User: The target is a Nudix hydrolase domain-containing protein from Chloroflexota: MNLTSAGGIVYRKDSSTIFIAVCGRKKPKTFNLPKGTPNIGESIEETAIREVAEETGLEVRTIQYIDSVSYWVTNHPDYQGQRLHKKVYYYLMEPTGGDFSKHDEEFDTVEWVDSAKIPDILTYENEVEIVQKGLSLV
The starting minibinder is: MLNYEGMSVKALVENLEQQVDLMEEKAKDNPKHMAVVAQFRKEYEAIKADFEKNGASPALKKKAVATMYRMVAFDHKNLQ

Predicted starting complex, target first:
Amino acid sequence: MNLTSAGGIVYRKDSSTIFIAVCGRKKPKTFNLPKGTPNIGESIEETAIREVAEETGLEVRTIQYIDSVSYWVTNHPDYQGQRLHKKVYYYLMEPTGGDFSKHDEEFDTVEWVDSAKIPDILTYENEVEIVQKGLSLV
Amino acid sequence: MLNYEGMSVKALVENLEQQVDLMEEKAKDNPKHMAVVAQFRKEYEAIKADFEKNGASPALKKKAVATMYRMVAFDHKNLQ
């Protein structure tokens, strides 16, 4: 089974420090980039914009496409041989409005995280890698 | 189901702790279940200690992922 998603790396600069918007869940504890699956009729870029806006509460615009990440996930503990292939397209984005208080119920928290802390804070190694690639474009 | 194979070892250790804590709460009134969960607690503690002493490694990550899958499977089949 194949699932396609799109997400974003929303950054802002404050003096010499770059901050990245990071979404969190408490149970189980995870810290993630915002992403989601297309609605019917959406392009991949439109999906990224909508999902990031919904999940962070920000208004955003894309600056450029960064890259995609792919990985395999087992669907259920009892189905060890059944695998789901996920591919997520990531866009570099900047905020144009909104605020984190408007985030939807997908995540428990949304925070600006110092880009230097990203390797220590994000749950998934492939998300750390895509942030680093995105930062090389800033 | 989370992508445990994609997690850092740090995130895996945190998730293993949350999972074994949950399983202990679910199993506390069933001695047979609690005996199994106690073994998972020991496995978690060994993984945590190895991480704190030696940091991340591919072998430790493989062990942490395997332990997490075994915990989740036991939880799903026995502790619903």
């Amino acid at each position: 089974m194949n699932l396609t998603s799109a997400g974003g790396i929303v950054y802002r600069k404050d003096s010499s420090t770059i901050f990245i918007a990071v979404c969190g869940r408490k149970k189980p504890k995870t810290f993630n980039l915002p992403k989601g699956t297309p609605n019917i009729g959406e392009s991949i870029e439109e999906t990224a914009i909508r999902e990031v806006a919904e999940e962070t509460g920000l208004e955003v615009r894309t600056i450029q496409y960064i890259d995609s990440v792919s990985y395999w996930v087992t669907n259920h503990p009892d189905y060890q041989g059944q695998r789901l292939h996920k591919k997520v397209y990531y866009y570099l984005m900047e905020p144009t409005g909104g605020d984190f208080s408007k985030h939807d119920e997908e995540f428990d928290t949304v925070e600006w995280v110092d880009s230097a802390k990203i390797p220590d804070i994000l749950t998934y190694e492939n998300e750390v890698e895509i942030v680093q690639k995105g930062l090389s474009l800033v | 189901m989370l992508n445990y194979e994609g997690m850092s070892v740090k995130a895996l250790v945190e998730n293993l702790e949350q999972q074994v804590d949950l399983m202990e709460e679910k199993a506390k009134d069933n001695p047979k279940h609690m005996a199994v969960v106690a073994q998972f607690r020991k496995e978690y503690e060994a993984i945590k200690a190895d991480f704190e002493k030696n940091g991340a490694s591919p072998a430790l990550k493989k062990k942490a992922v395997a332990t997490m899958y075994r915990m989740v499977a036991f939880d799903h089949k026995n502790l619903q």
Where do they meet?

Model: The binder's N-terminal loop and first helix lie against the target's Lys26 to Lys29 loop and Thr123 to Glu125 stretch, while its third helix reaches the loop around target Pro77. All structures and outcomes here are computed, and none is measured.

User: Binder Glu14, in the first helix, only grazes target Lys29. What does p.Glu14Arg do?

Model: It is predicted to impair binding. Arg14 rests against Lys29, but pairing positive charges probably costs more than that contact gives.

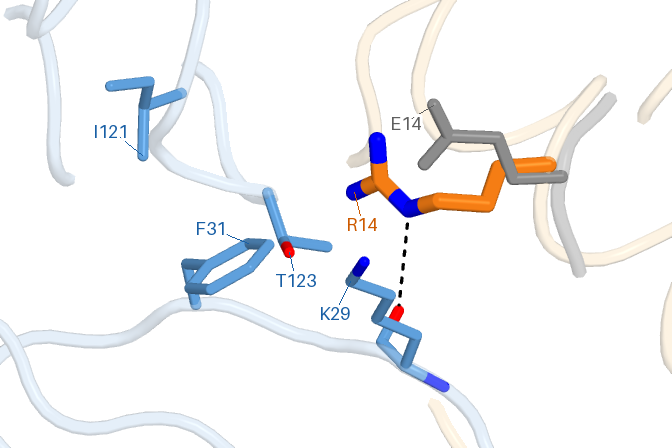
p.Glu14Arg near target Lys29 and Thr123, with the old side chain gray, the new one orange and target residues blue. Throughout, dashed lines are the polar contacts of just the one model drawn; the discussion ignores those that don't recur across predictions.

User: Binder Val72, in the third helix, leans on target Pro77. What about p.Val72Leu?

Model: Predicted affinity is much higher, and this becomes the baseline. Leu72 has the same partner, so the contacts alone don't explain the gain. Leucine may fit the proline ring better, and it generally suits a helix better than valine.

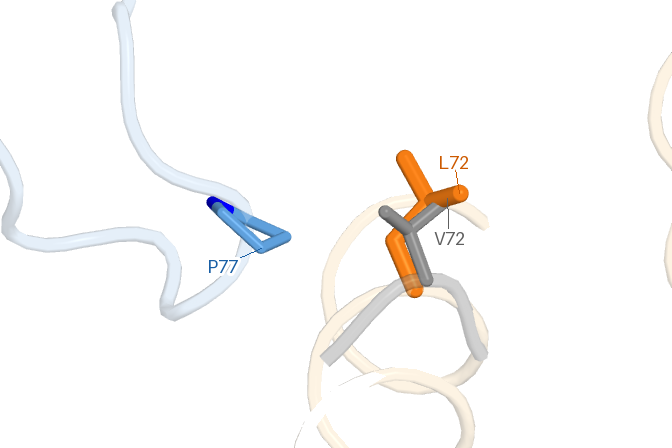
p.Val72Leu beside target Pro77.

User: Binder Met1, at the tip of the loop, also lies on target Pro77. How does p.Met1Gly fare?

Model: It scores far below the baseline. Gly1 loses Pro77 and merely brushes target Val73. Removing the side chain likely uncovers a nonpolar patch and loosens the terminus.

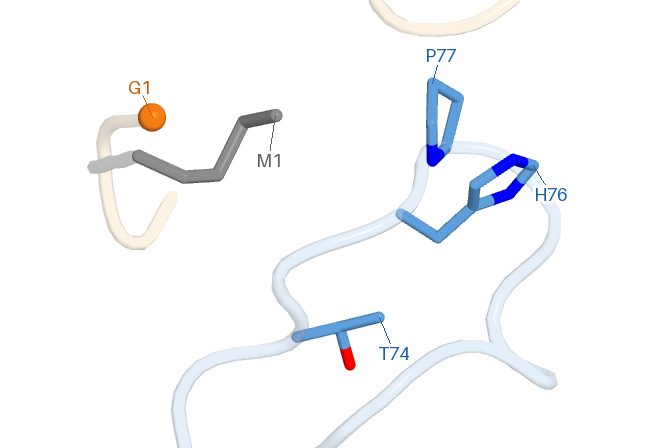
p.Met1Gly near target Thr74, His76 and Pro77.

User: Binder Ser8 forms a backbone hydrogen bond with target Thr123. Binder Ala73, in the third helix, forms one with target Pro77 and touches Asp78. What follows from p.Ser8Glu + p.Ala73Met?

Model: The modelled interaction gets weaker. Glu8 keeps its backbone bond but sits against the negatively charged target Glu125. Met73 touches Pro77 and Asp78 without the hydrogen bond. Either the repulsion or the missing bond could be responsible.

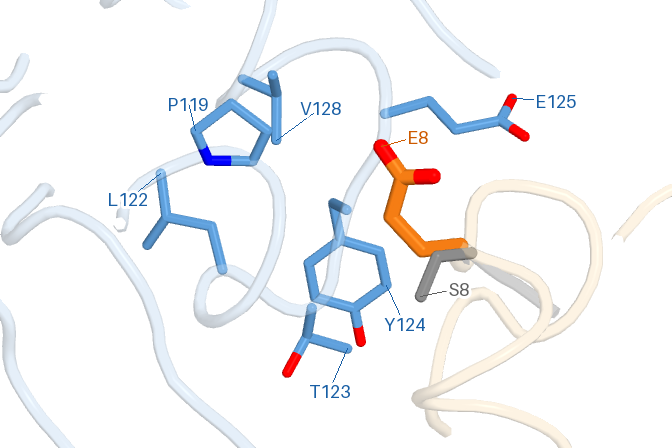
p.Ser8Glu near target Thr123 and Glu125.

User: In the binder's loop, Met7 nestles against target Thr123 and Tyr124. What happens with p.Met7Phe?

Model: Predicted binding is sharply reduced. Phe7 keeps those partners and adds target Thr30, but binder Met1 loses Pro77 and binder Asn3 loses Tyr124. The rigid ring seems to displace the loop where flexible methionine fits.

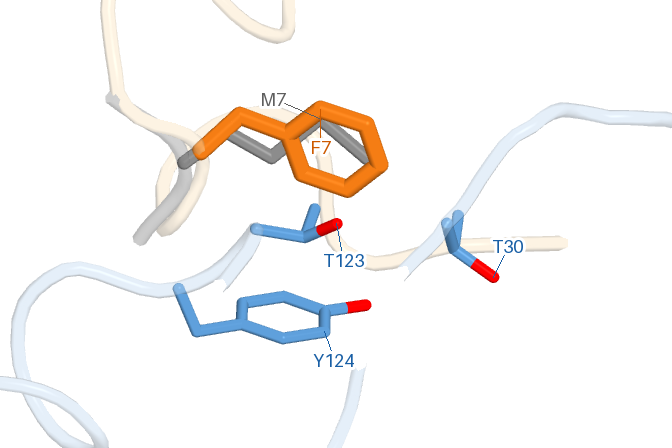
p.Met7Phe among target Thr30, Thr123 and Tyr124.

User: Binder Ser8 offers just its backbone bond to target Thr123. And p.Ser8Gln?

Model: This is predicted to improve binding, and it joins Leu72 in the baseline. Gln8 retains that bond, adds hydrogen bonds to the backbone of target Pro119 and Leu122, and lies against Glu125. Its amide apparently reaches backbone carbonyls without bringing negative charge near the glutamate.

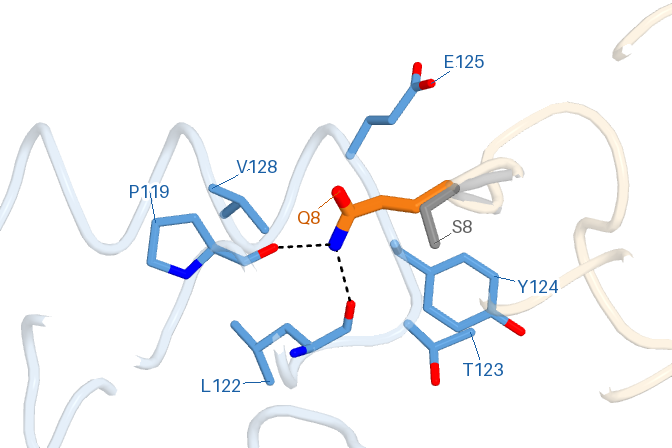
p.Ser8Gln near target Pro119, Leu122, Thr123 and Glu125.

User: Binder Lys10, in the first helix, now hardly touches target Asp120, while Tyr69, in the third, rests on target Thr74 and Tyr79. What comes of p.Lys10Val + p.Tyr69Gly?

Model: The design scores far below the baseline and has no reliable pose, so new contacts can't be read. Glycine removes an aromatic contact, and both new residues are poorer helix formers. Their effects can't be separated.

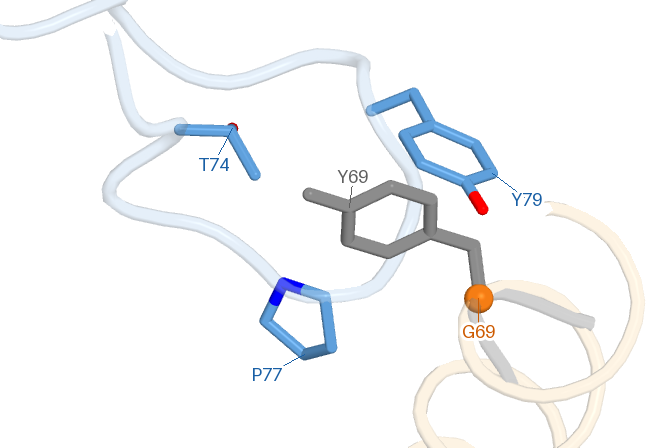
p.Tyr69Gly, overlaid on the earlier design's pose, near target Thr74, Pro77 and Tyr79.

User: In the binder's third helix, Phe74 has no consistent target partner and His76 touches target Pro77. What about p.Phe74His + p.His76Tyr?

Model: The modelled interaction gets stronger, and both substitutions enter the baseline. Binder Tyr76 lies against the target's His76 as well as Pro77, and binder Met1 gains target Asn75. The larger ring plausibly covers more of that loop. His74 still lacks a steady partner but could act through the fold, so the credit stays with the pair.

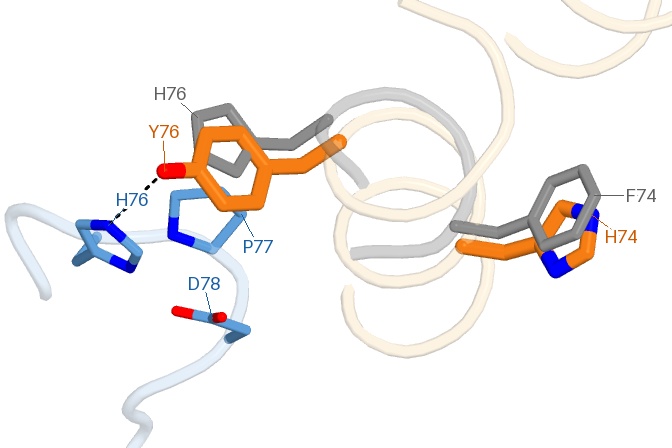
p.Phe74His + p.His76Tyr, with target His76, Pro77 and Asp78.

User: Binder Leu2, in the loop, sits on target Pro28. How does p.Leu2Asn compare?

Model: Predicted affinity is lower. Asn2 leaves Pro28 and makes a backbone hydrogen bond with target Thr74. Binder Met1 trades Pro77 for target Val73 and Leu84, Asn3 loses Val73, and a salt bridge that binder Glu14 makes with target Lys29 in the baseline disappears. Leucine's nonpolar contact probably holds the terminus in place.

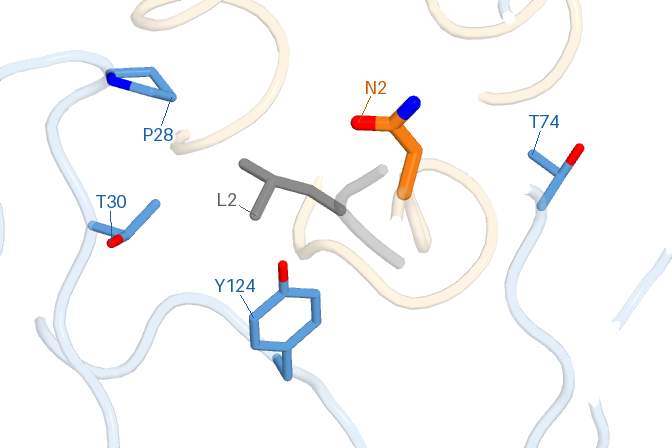
p.Leu2Asn with target Pro28, Thr30, Thr74 and Tyr124.

User: Further along the loop, binder Asn3 contacts target Tyr71, Val73 and Tyr124, and Glu5 forms a salt bridge with target Arg83. What does p.Asn3Ser + p.Glu5Leu do?

Model: It is predicted to impair binding severely, and the binder's placement becomes uncertain. Serine may underfill the space by the tyrosines, and leucine cannot pair with arginine's charge. Either or both could matter.

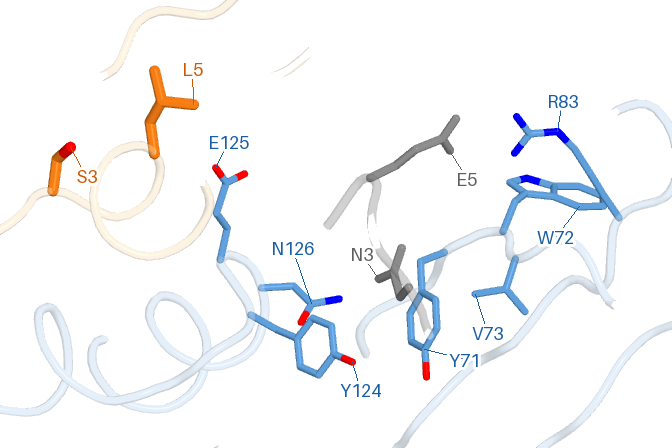
p.Asn3Ser + p.Glu5Leu, overlaid on the earlier design's pose, near target Tyr71, Val73, Arg83 and Tyr124.

User: Binder Gly6 hydrogen-bonds to target Glu125, backbone to backbone. What is the effect of p.Gly6Ser?

Model: The modelled interaction gets much weaker. Ser6 keeps the bond, but binder Gln8 loses its contact with Glu125 and the Glu14 salt bridge goes. The loop may need glycine's backbone freedom, or lack room for a side chain here.

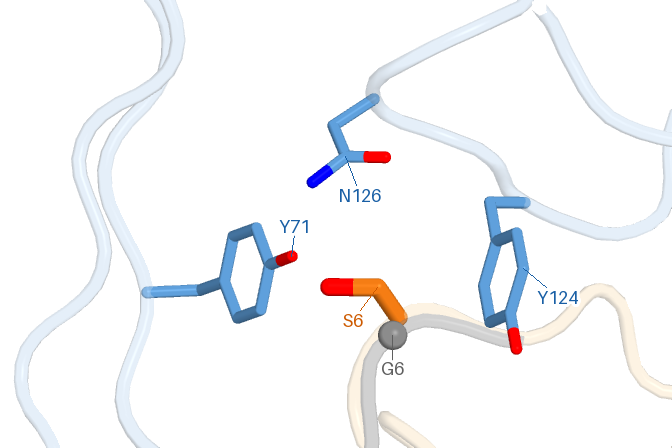
p.Gly6Ser near target Tyr71, Tyr124 and Asn126.

User: Binder Gln8 engages target Pro119, Leu122, Thr123 and Glu125. What happens on reverting it with p.Gln8Ser?

Model: Predicted binding is reduced. Only the backbone bond to Thr123 survives, which supports the idea that glutamine's reach matters in this baseline too.

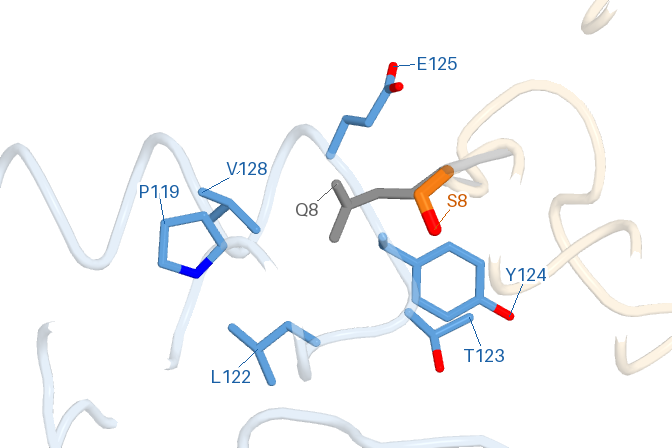
p.Gln8Ser near target Pro119, Leu122, Thr123 and Glu125.

User: Binder Tyr76 covers target His76 and Pro77. And p.Tyr76Arg?

Model: That scores below the baseline. Arg76 only skims Pro77, binder Tyr69 loses target Thr74, and the Glu14 salt bridge is lost. A broad ring seems to suit this surface better than a flexible, charged chain, even with target Asp78 nearby.

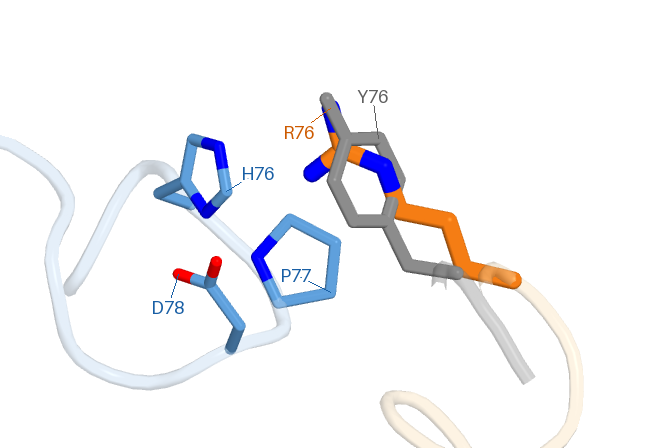
p.Tyr76Arg beside target His76, Pro77 and Asp78.

User: Back at binder Leu2, resting on target Pro28, what does p.Leu2Gln give?

Model: Predicted affinity is far lower. Gln2 stays on Pro28 and adds a hydrogen bond to target Tyr124, while the Glu14 salt bridge disappears. The contacts don't explain so large a drop, though partly burying an amide may be costly. As with asparagine, a new hydrogen bond doesn't make up for losing leucine.

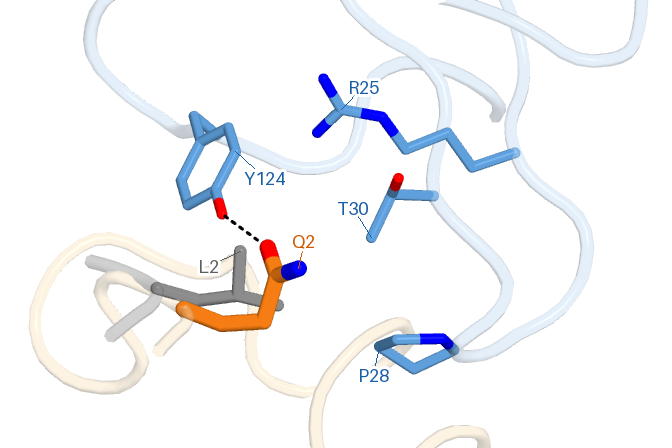
p.Leu2Gln near target Arg25, Pro28, Thr30 and Tyr124.

User: Binder Glu5 pairs with target Arg83, and Gln8 bonds to the backbone of target Pro119, Leu122 and Thr123 beside Glu125. What about p.Glu5Met + p.Gln8Asp?

Model: Predicted binding is greatly reduced, with no dependable pose. Methionine cannot form the salt bridge, and aspartate would put a short, negative side chain near Glu125. Both designs that replace Glu5 lose a defined pose, but each carries another substitution, so its role remains an inference.

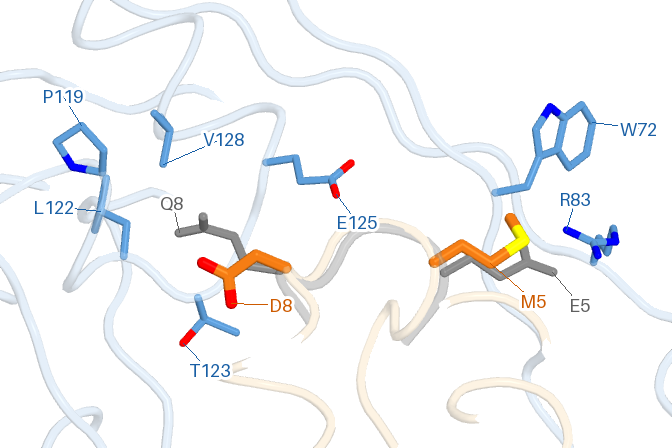
p.Glu5Met + p.Gln8Asp, overlaid on the earlier design's pose, near target Arg83, Leu122, Thr123 and Glu125.

User: In this baseline, binder Glu14 has its salt bridge with target Lys29. How does p.Glu14Arg fare in that setting?

Model: The modelled interaction gets weaker again. Arg14 touches Lys29, but attraction gives way to like charges, the probable cost in both settings.

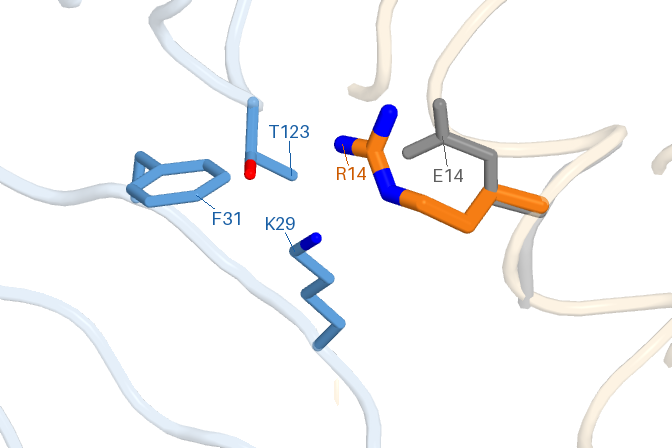
p.Glu14Arg near target Lys29, Phe31 and Thr123.

User: Binder Gln8 reaches the backbone of target Pro119, Leu122 and Thr123 and touches Glu125. What does p.Gln8Asn do?

Model: It scores below the baseline. Asn8 hydrogen-bonds to the backbone of Leu122 and Thr123 but misses Pro119 and Glu125. The same amide on a chain one carbon shorter apparently cannot span the site.

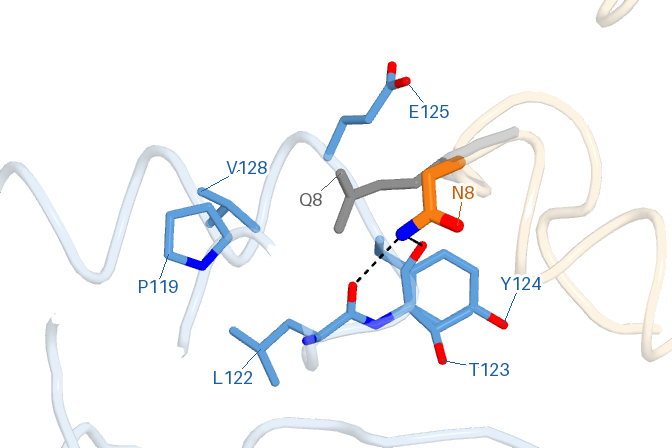
p.Gln8Asn near target Pro119, Leu122, Thr123 and Glu125.

User: Which design comes out best overall?

Model: The one carrying p.Ser8Gln + p.Val72Leu + p.Phe74His + p.His76Tyr. Its predicted affinity is far higher than the starting design's, and its interface is modelled with confidence.

Its sequence is: MLNYEGMQVKALVENLEQQVDLMEEKAKDNPKHMAVVAQFRKEYEAIKADFEKNGASPALKKKAVATMYRMLAHDYKNLQ

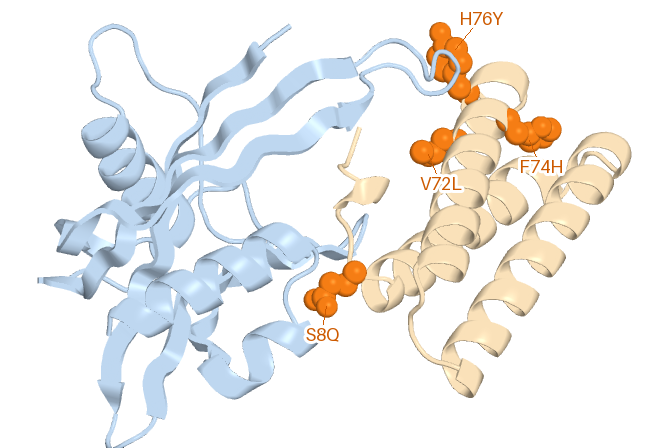
The final complex, with the target pale blue, the binder pale orange and side chains that differ from the start as orange spheres.

User: So what does this target want from a binder?

Model: The predictions favor a closely fitted N-terminal loop: Met1 by target Pro77, nonpolar Leu2 on Pro28, glycine at position 6, and flexible Met7 against Thr123 and Tyr124. Position 8 does best with glutamine, whose long, neutral side chain reaches the target backbone at Pro119 and Leu122. Binder Glu14 suits target Lys29.

In the third helix, they favor Leu72, although it has no clear target contact in the final model, and aromatic Tyr76 over target His76 and Pro77, introduced together with His74. Binder Asn3, Glu5 opposite target Arg83, and Tyr69 look worth keeping, though they change only in paired substitutions. Binder Ala11, Asn15, Gln18 and Lys61 also contact the target but are untested.

The predictions argue against trimming Met1, polar amides at position 2, even a small side chain at 6, a rigid ring at 7, shorter side chains at 8, and arginine at 14 or 76. Negative charge beside target Glu125 is probably best avoided too. An added contact is a poor guide on its own, especially when others are lost elsewhere.